Substitutions in a minibinder against a UBC core domain-containing protein

The target is a eukaryotic UBC core domain-containing protein.

Target sequence: MTPGSSAAGSGVVVPRNFRLLEELERGEKGIGDGTVSYGMDDADDIYMRSWTGTIIGPHNTVHEGRIYQLKLFCDKDYPEKPPSVRFHSRINMTCVNHETGAVDPKKFSVLANWQREYTMEYILTQLKKEMASPQNRKLVQPPEGTFF

Starting binder sequence: SSDDYSNLSAEERAEVLEELKELFKEAIEEMKKTGKMDKKVIKEIKKLFEKLGWDVKVLENLLKLAKKGEGERVLRRVYRAVIVEYDEVVAELQ

Co-folded model of the target and the binder:
């Protein structure tokens, strides 16, 4: 179709489940300093839909020392559409629904401006960064160890 | 759709995916016995990836991400991903 375009990259794709396999292997290998992590909930789910993430609250914030568990759900349209993301561990945070724990896509830029290159690691890393933002770093928190 | 980059009909994709499933079964058995993949099997897998419009580097990248000695596990996971792609193609035929 396009004269002069190289065959490399043009018309090639990484299918959804291979993309999720790359994320799975990366999560198992270990990510950076270990303050974010994720894994697949059901090793036998060949559609790799349900995931659990963990964020260690950043230093110099009200979140410090807390371990936050999150659920991420990669539906059939992932990665064209973002996963749905929900905190299981209670947190008071501007982009998180106070009653449900859901990360509001309209209030969290990664989900609001989703691009297919974004990953679950990126979501978790940016949520950690948001915990340290001026609007979140000092918000009064629910008791540690409570859940939505 | 983004996964429609091949020149193959759904029936032809199903046939390629069936052959790919058999190659991964062979690769898994070889990995169990010898700890490595036969270059001929790798070359055939890459040819089938090309027919499907798939990035031929994805298998190499996955093996590179795995911890040392985890090659069989990676191959089994890829095999299961191939099954998912096959199931999706079968759904198109209905």

Every structure and effect described here comes from computational prediction, not from measurement.

Introducing G53I into the starting binder lowers its predicted affinity. The binder's Gly53 lies in a loop and forms a backbone hydrogen bond with target Val13. Isoleucine keeps that bond and adds contact with target Val12, so the contacts do not explain the loss; perhaps the loop needs glycine's flexibility. The starting binder remains the working design.

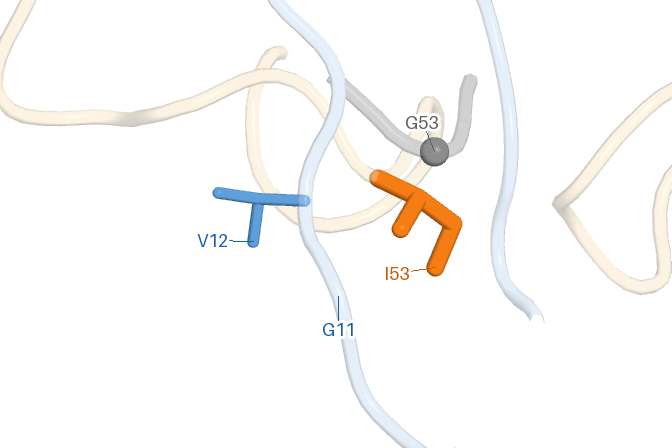
G53I beside target Gly11 and Val12, with the old side chain in gray, the new one in orange and target residues in blue. Each close-up shows one of several predicted models, with close polar atoms joined by dashes; some don't hold up in repeat predictions, and the text doesn't count them.

Once R73N is introduced, the design is predicted to bind more weakly. Arg73, on binder helix 4, forms salt bridges with target Glu25 and Glu28. The shorter, neutral asparagine makes no lasting contact with the target, and the lost charge pairing is the likely cost. Arg73 stays.

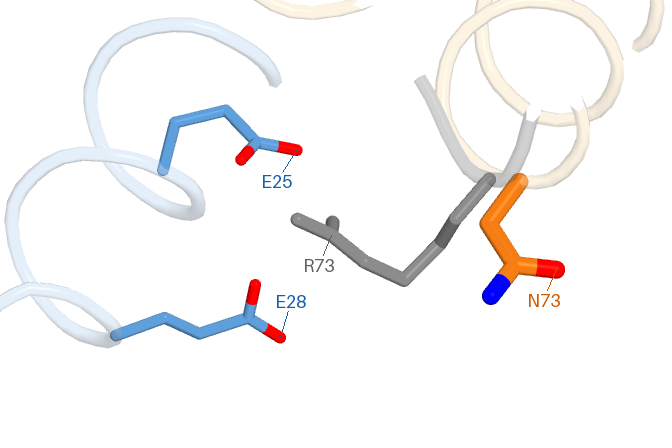
R73N with target Glu25 and Glu28.

The variant combining L62Y and R73L comes out behind the working design in predicted affinity. On binder helix 3, Leu62 rests against target Leu21 and Glu22, whereas tyrosine touches Phe18 and Leu21 and hydrogen bonds to the backbone of Phe18 and Glu22. Binder Leu73 gives up the salt bridges, which alone could account for the decline, so the tyrosine cannot be judged separately. Neither substitution is kept.

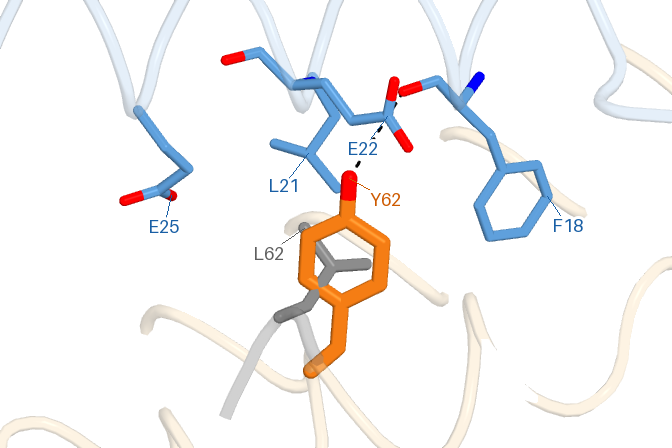
L62Y among target Phe18, Leu21, Glu22 and Glu25, with the old binder overlaid on the new pose.

Introducing A81Y and E85S together sharply decreases predicted affinity. On binder helix 4, Tyr81 meets target Asn17 and Phe18 as alanine did, while Ser85 loses glutamate's contact with target Pro15. The large ring may crowd a close-fitting site, but either substitution could be responsible, and both are dropped.

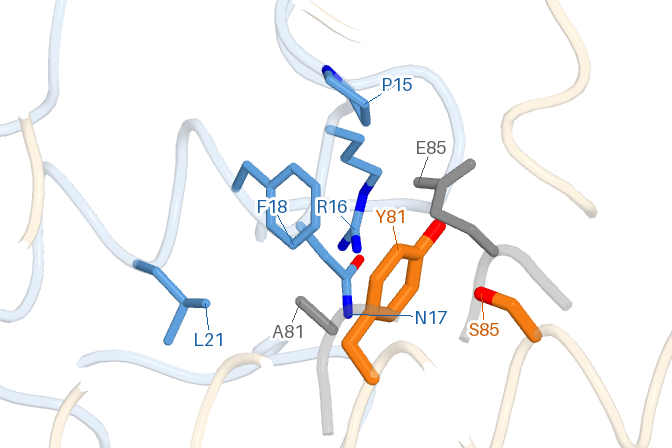
A81Y and E85S near target Pro15, Asn17, Phe18 and Leu21.

With S2L in place, modelled binding becomes neither tighter nor weaker. Neither serine nor leucine at this binder loop position holds a contact with the target, so the added hydrophobic surface presumably has nothing to pair with. The working design keeps Ser2.

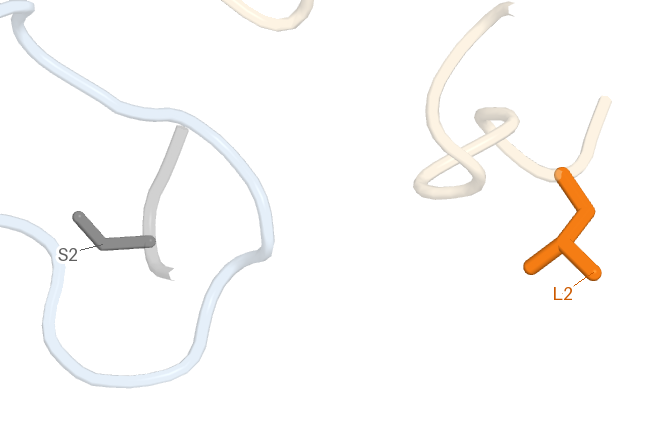
S2L, with the old binder overlaid on the new pose and no target residue near enough to draw.

Set against the working design, the variant with V84H and E85D falls behind in predicted affinity. Val84, on binder helix 4, nestles against target Asn17, Ile46 and Tyr47, but the more polar histidine retains only Tyr47. At binder position 85, aspartate trades contact with target Pro15 for a hydrogen bond to Asn17. Losing valine's packing is a plausible cause, though this pair alone cannot establish it. Neither is carried forward.

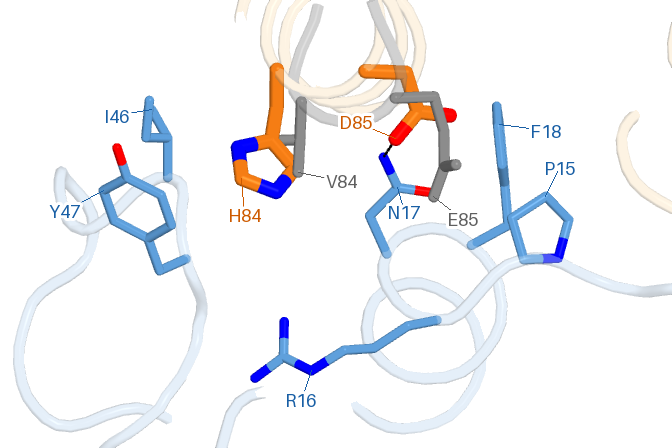
V84H and E85D with target Pro15, Asn17, Ile46 and Tyr47.

Introducing R80E leaves predicted affinity about unchanged. Arg80, on binder helix 4, hydrogen bonds to the backbone of target Ala43 and Asp44, while glutamate instead lies against target Ile46. Those bonds may contribute little, or the new contact may offset their loss. Arg80 is retained.

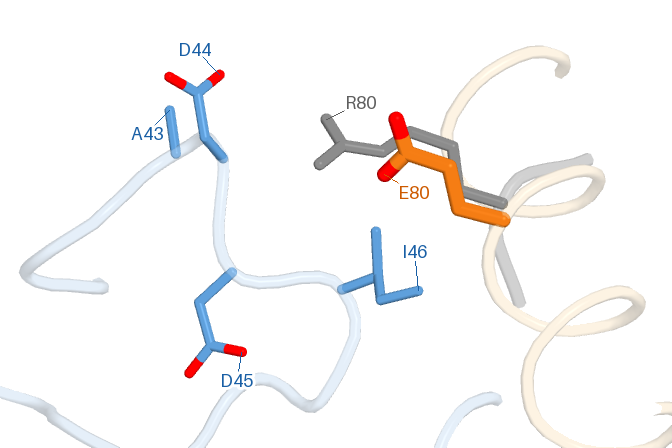
R80E beside target Ala43, Asp44, Asp45 and Ile46.

Once K64Y is made, the design is expected to be a weaker binder. Lys64, on binder helix 3, only grazes target Lys29, and tyrosine finds no stable partner on the target. The contacts offer no clear explanation, and the substitution is discarded.

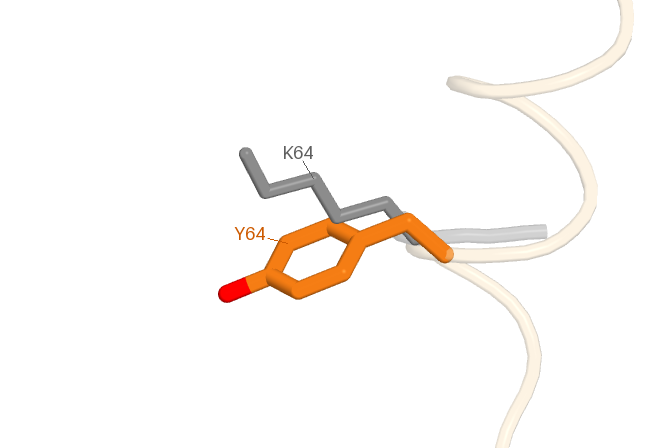
K64Y, with no target residue close enough to be shown.

The predicted affinity of the E85D variant comes out about even with the working design. The binder's Asp85 again exchanges contact with target Pro15 for a hydrogen bond to Asn17. Binder Ala81 also gains a backbone hydrogen bond to that asparagine, while binder Phe49 loses touch with target Phe18. Since E85D is tolerated alone, V84H is the likelier culprit in the earlier pair. Glu85 stays.

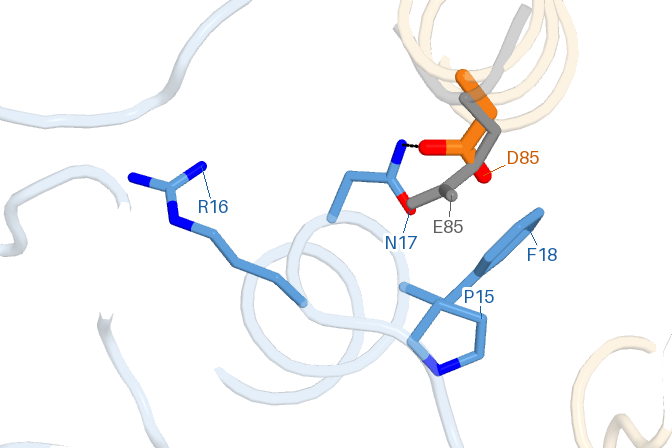
E85D with target Pro15, Arg16, Asn17 and Phe18.

Introducing D87Y decreases computed affinity. Asp87, on binder helix 4, has no persistent target contact, whereas tyrosine reaches target Ile46. That added contact does not explain the decline, and it shows that touching more of the target need not help. The working design is unchanged.

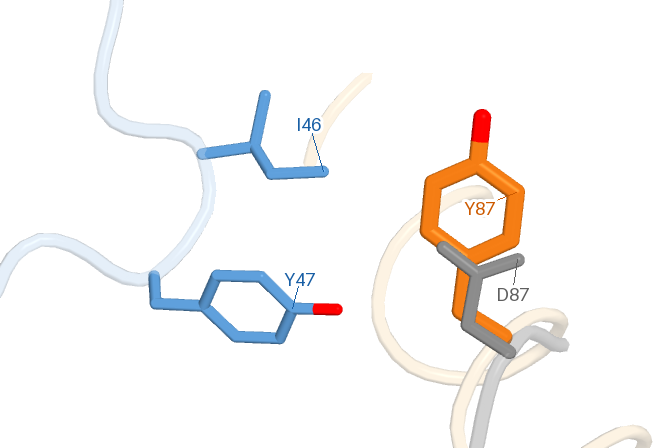
D87Y near target Ile46 and Tyr47.

Once A81V is introduced, the design becomes a tighter binder in the prediction. Valine sits against target Asn17 and Phe18 just as alanine did, and binder Val58 gains contact with target Glu22. A modestly larger hydrophobic side chain probably fills this site better, whereas the tyrosine tried alongside E85S may have overfilled it. A81V joins the working design.

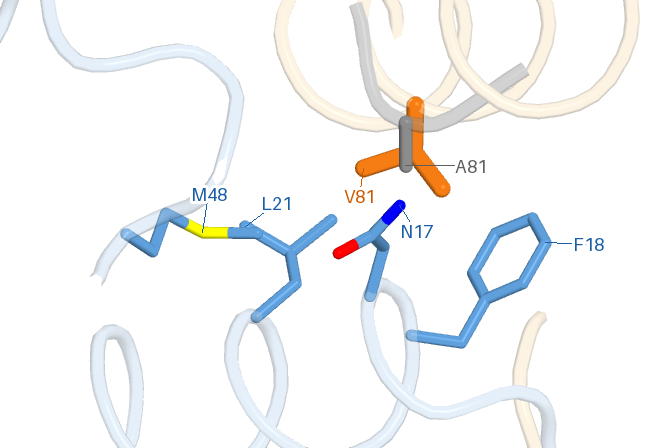
A81V among target Asn17, Phe18, Leu21 and Met48.

Against this updated working design, the V74Q variant comes out far behind in predicted affinity. Val74, on binder helix 4, only brushes target Glu25, yet with glutamine the binder can no longer be placed reliably on the target. One possibility is that the small nonpolar side chain supports local packing that a longer, polar one disrupts. Val74 stays.

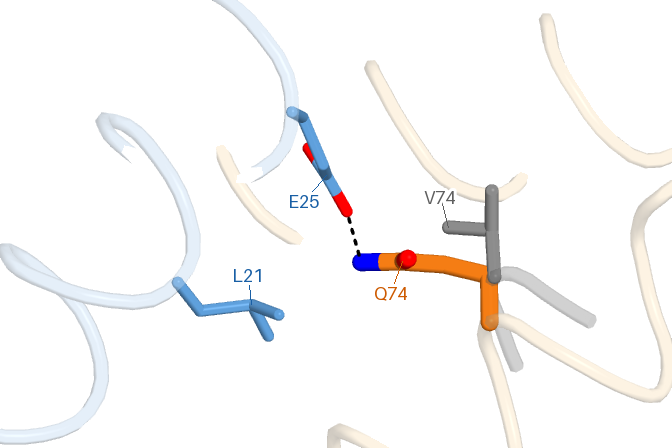
V74Q with target Leu21 and Glu25.

Introducing Y5K and N7G together increases predicted affinity. In the binder's N-terminal loop, Lys5 lies against target Val13 as tyrosine did, and position 7 has no settled target contact before or after. The contacts leave the gain unexplained. Altered charge or loop flexibility might contribute, but neither substitution can be credited alone. Both enter the working design.

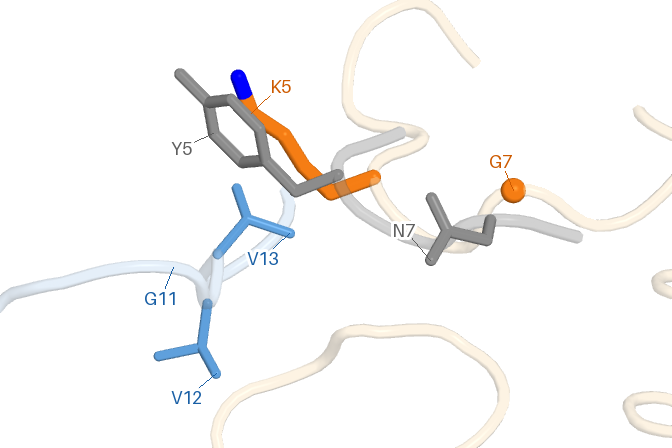
Y5K and N7G near target Gly11, Val12 and Val13.

With R77V introduced, the design is predicted to bind far more weakly. Arg77, on binder helix 4, both packs against target Leu21 and Leu24 and forms salt bridges with Glu25 and Glu28. Valine has neither the reach nor the charge for this double role, which probably explains why no dependable bound arrangement emerges. Arg77 is kept.

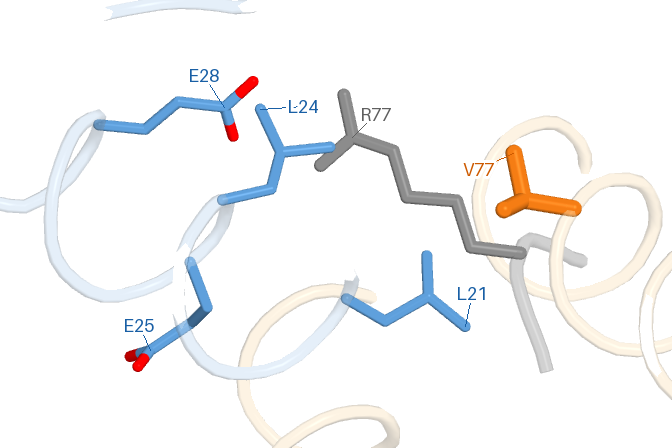
R77V with target Leu21, Leu24, Glu25 and Glu28.

The modelled affinity of the V78M variant comes out ahead of the working design. Val78, on binder helix 4, touches target Phe18, and methionine keeps that contact while extending to Leu21. Its longer, flexible side chain likely covers this hydrophobic patch more fully. Elsewhere, binder Lys5 gains contact with target Val12, and binder Asp3 meets target Val13, although it also nears the like-charged target Glu80. V78M is carried forward.

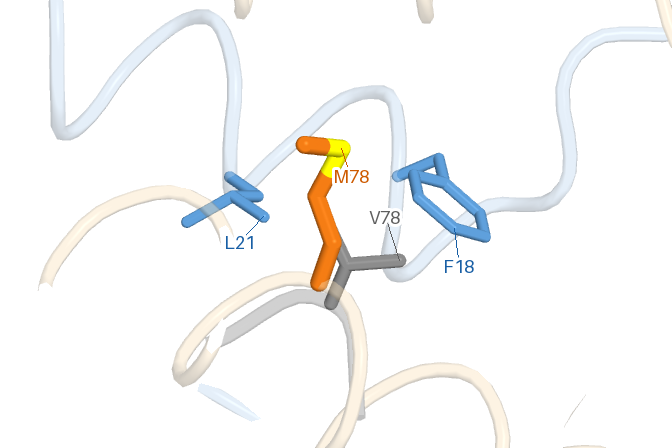
V78M beside target Phe18 and Leu21.

Introducing V81A, which restores the original alanine, lowers predicted affinity. Alanine still touches target Asn17 and Phe18, but the surroundings shift. Binder Val84 and Glu85 gain contact with target Asn17 and Pro15, while binder Asn61 and Leu65 lose their packing against target Glu22 and Arg26. Valine's extra bulk appears to remain useful alongside Met78, so Val81 stays.

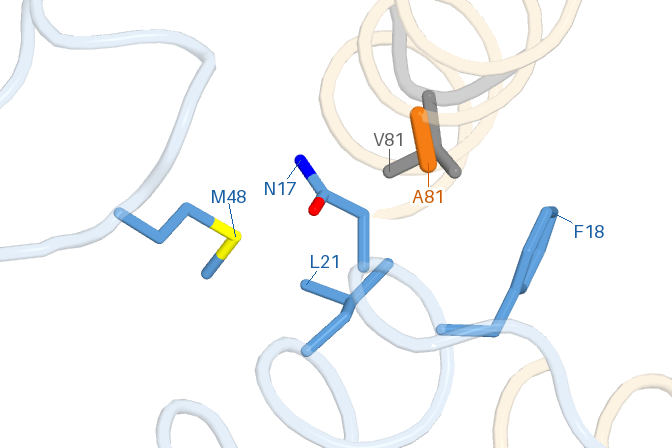
V81A among target Asn17, Phe18, Leu21 and Met48.

The best design overall carries Y5K, N7G, V78M and A81V. It is predicted to bind far better than the starting binder, and its interface is modelled with confidence.

Final binder sequence: SSDDKSGLSAEERAEVLEELKELFKEAIEEMKKTGKMDKKVIKEIKKLFEKLGWDVKVLENLLKLAKKGEGERVLRRMYRVVIVEYDEVVAELQ

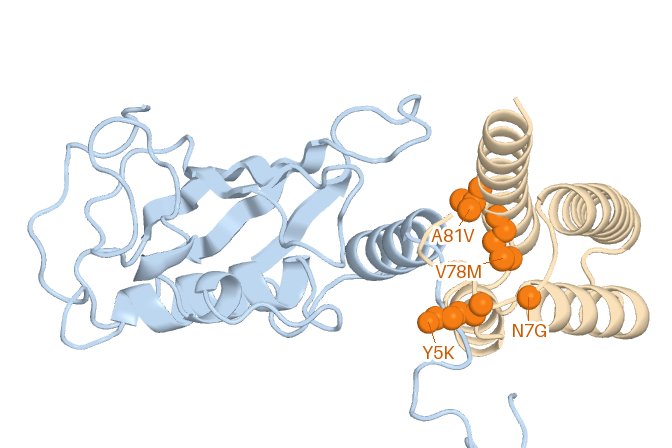
The whole final complex, with the target in pale blue, the binder in pale orange and side chains that differ from the start as orange spheres.

Against this target, the predictions favor a binder that covers target Phe18 and Leu21 with well-fitted hydrophobic side chains. On the binder, that means methionine at 78 and valine at 81, surrounded by Phe49, Trp54, Val58 and Leu62. They also favor long, positively charged side chains at binder positions 73 and 77, where arginines pair with target Glu25 and Glu28. Valine suits binder position 74 and probably position 84, which faces target Ile46 and Tyr47. Glycine is preferred to isoleucine at binder position 53, where the loop bonds to the backbone of target Val13, and the binder's Lys5 and Gly7 are favored as a pair.

Binder positions 2, 80 and 85 each tolerate the substitution tried there alone. The predictions argue against removing Arg73 or Arg77, putting glutamine at 74, or placing tyrosine at 64, 87 and possibly 81. Added bulk is favored where it is modest, nonpolar and directed at the patch around target Phe18.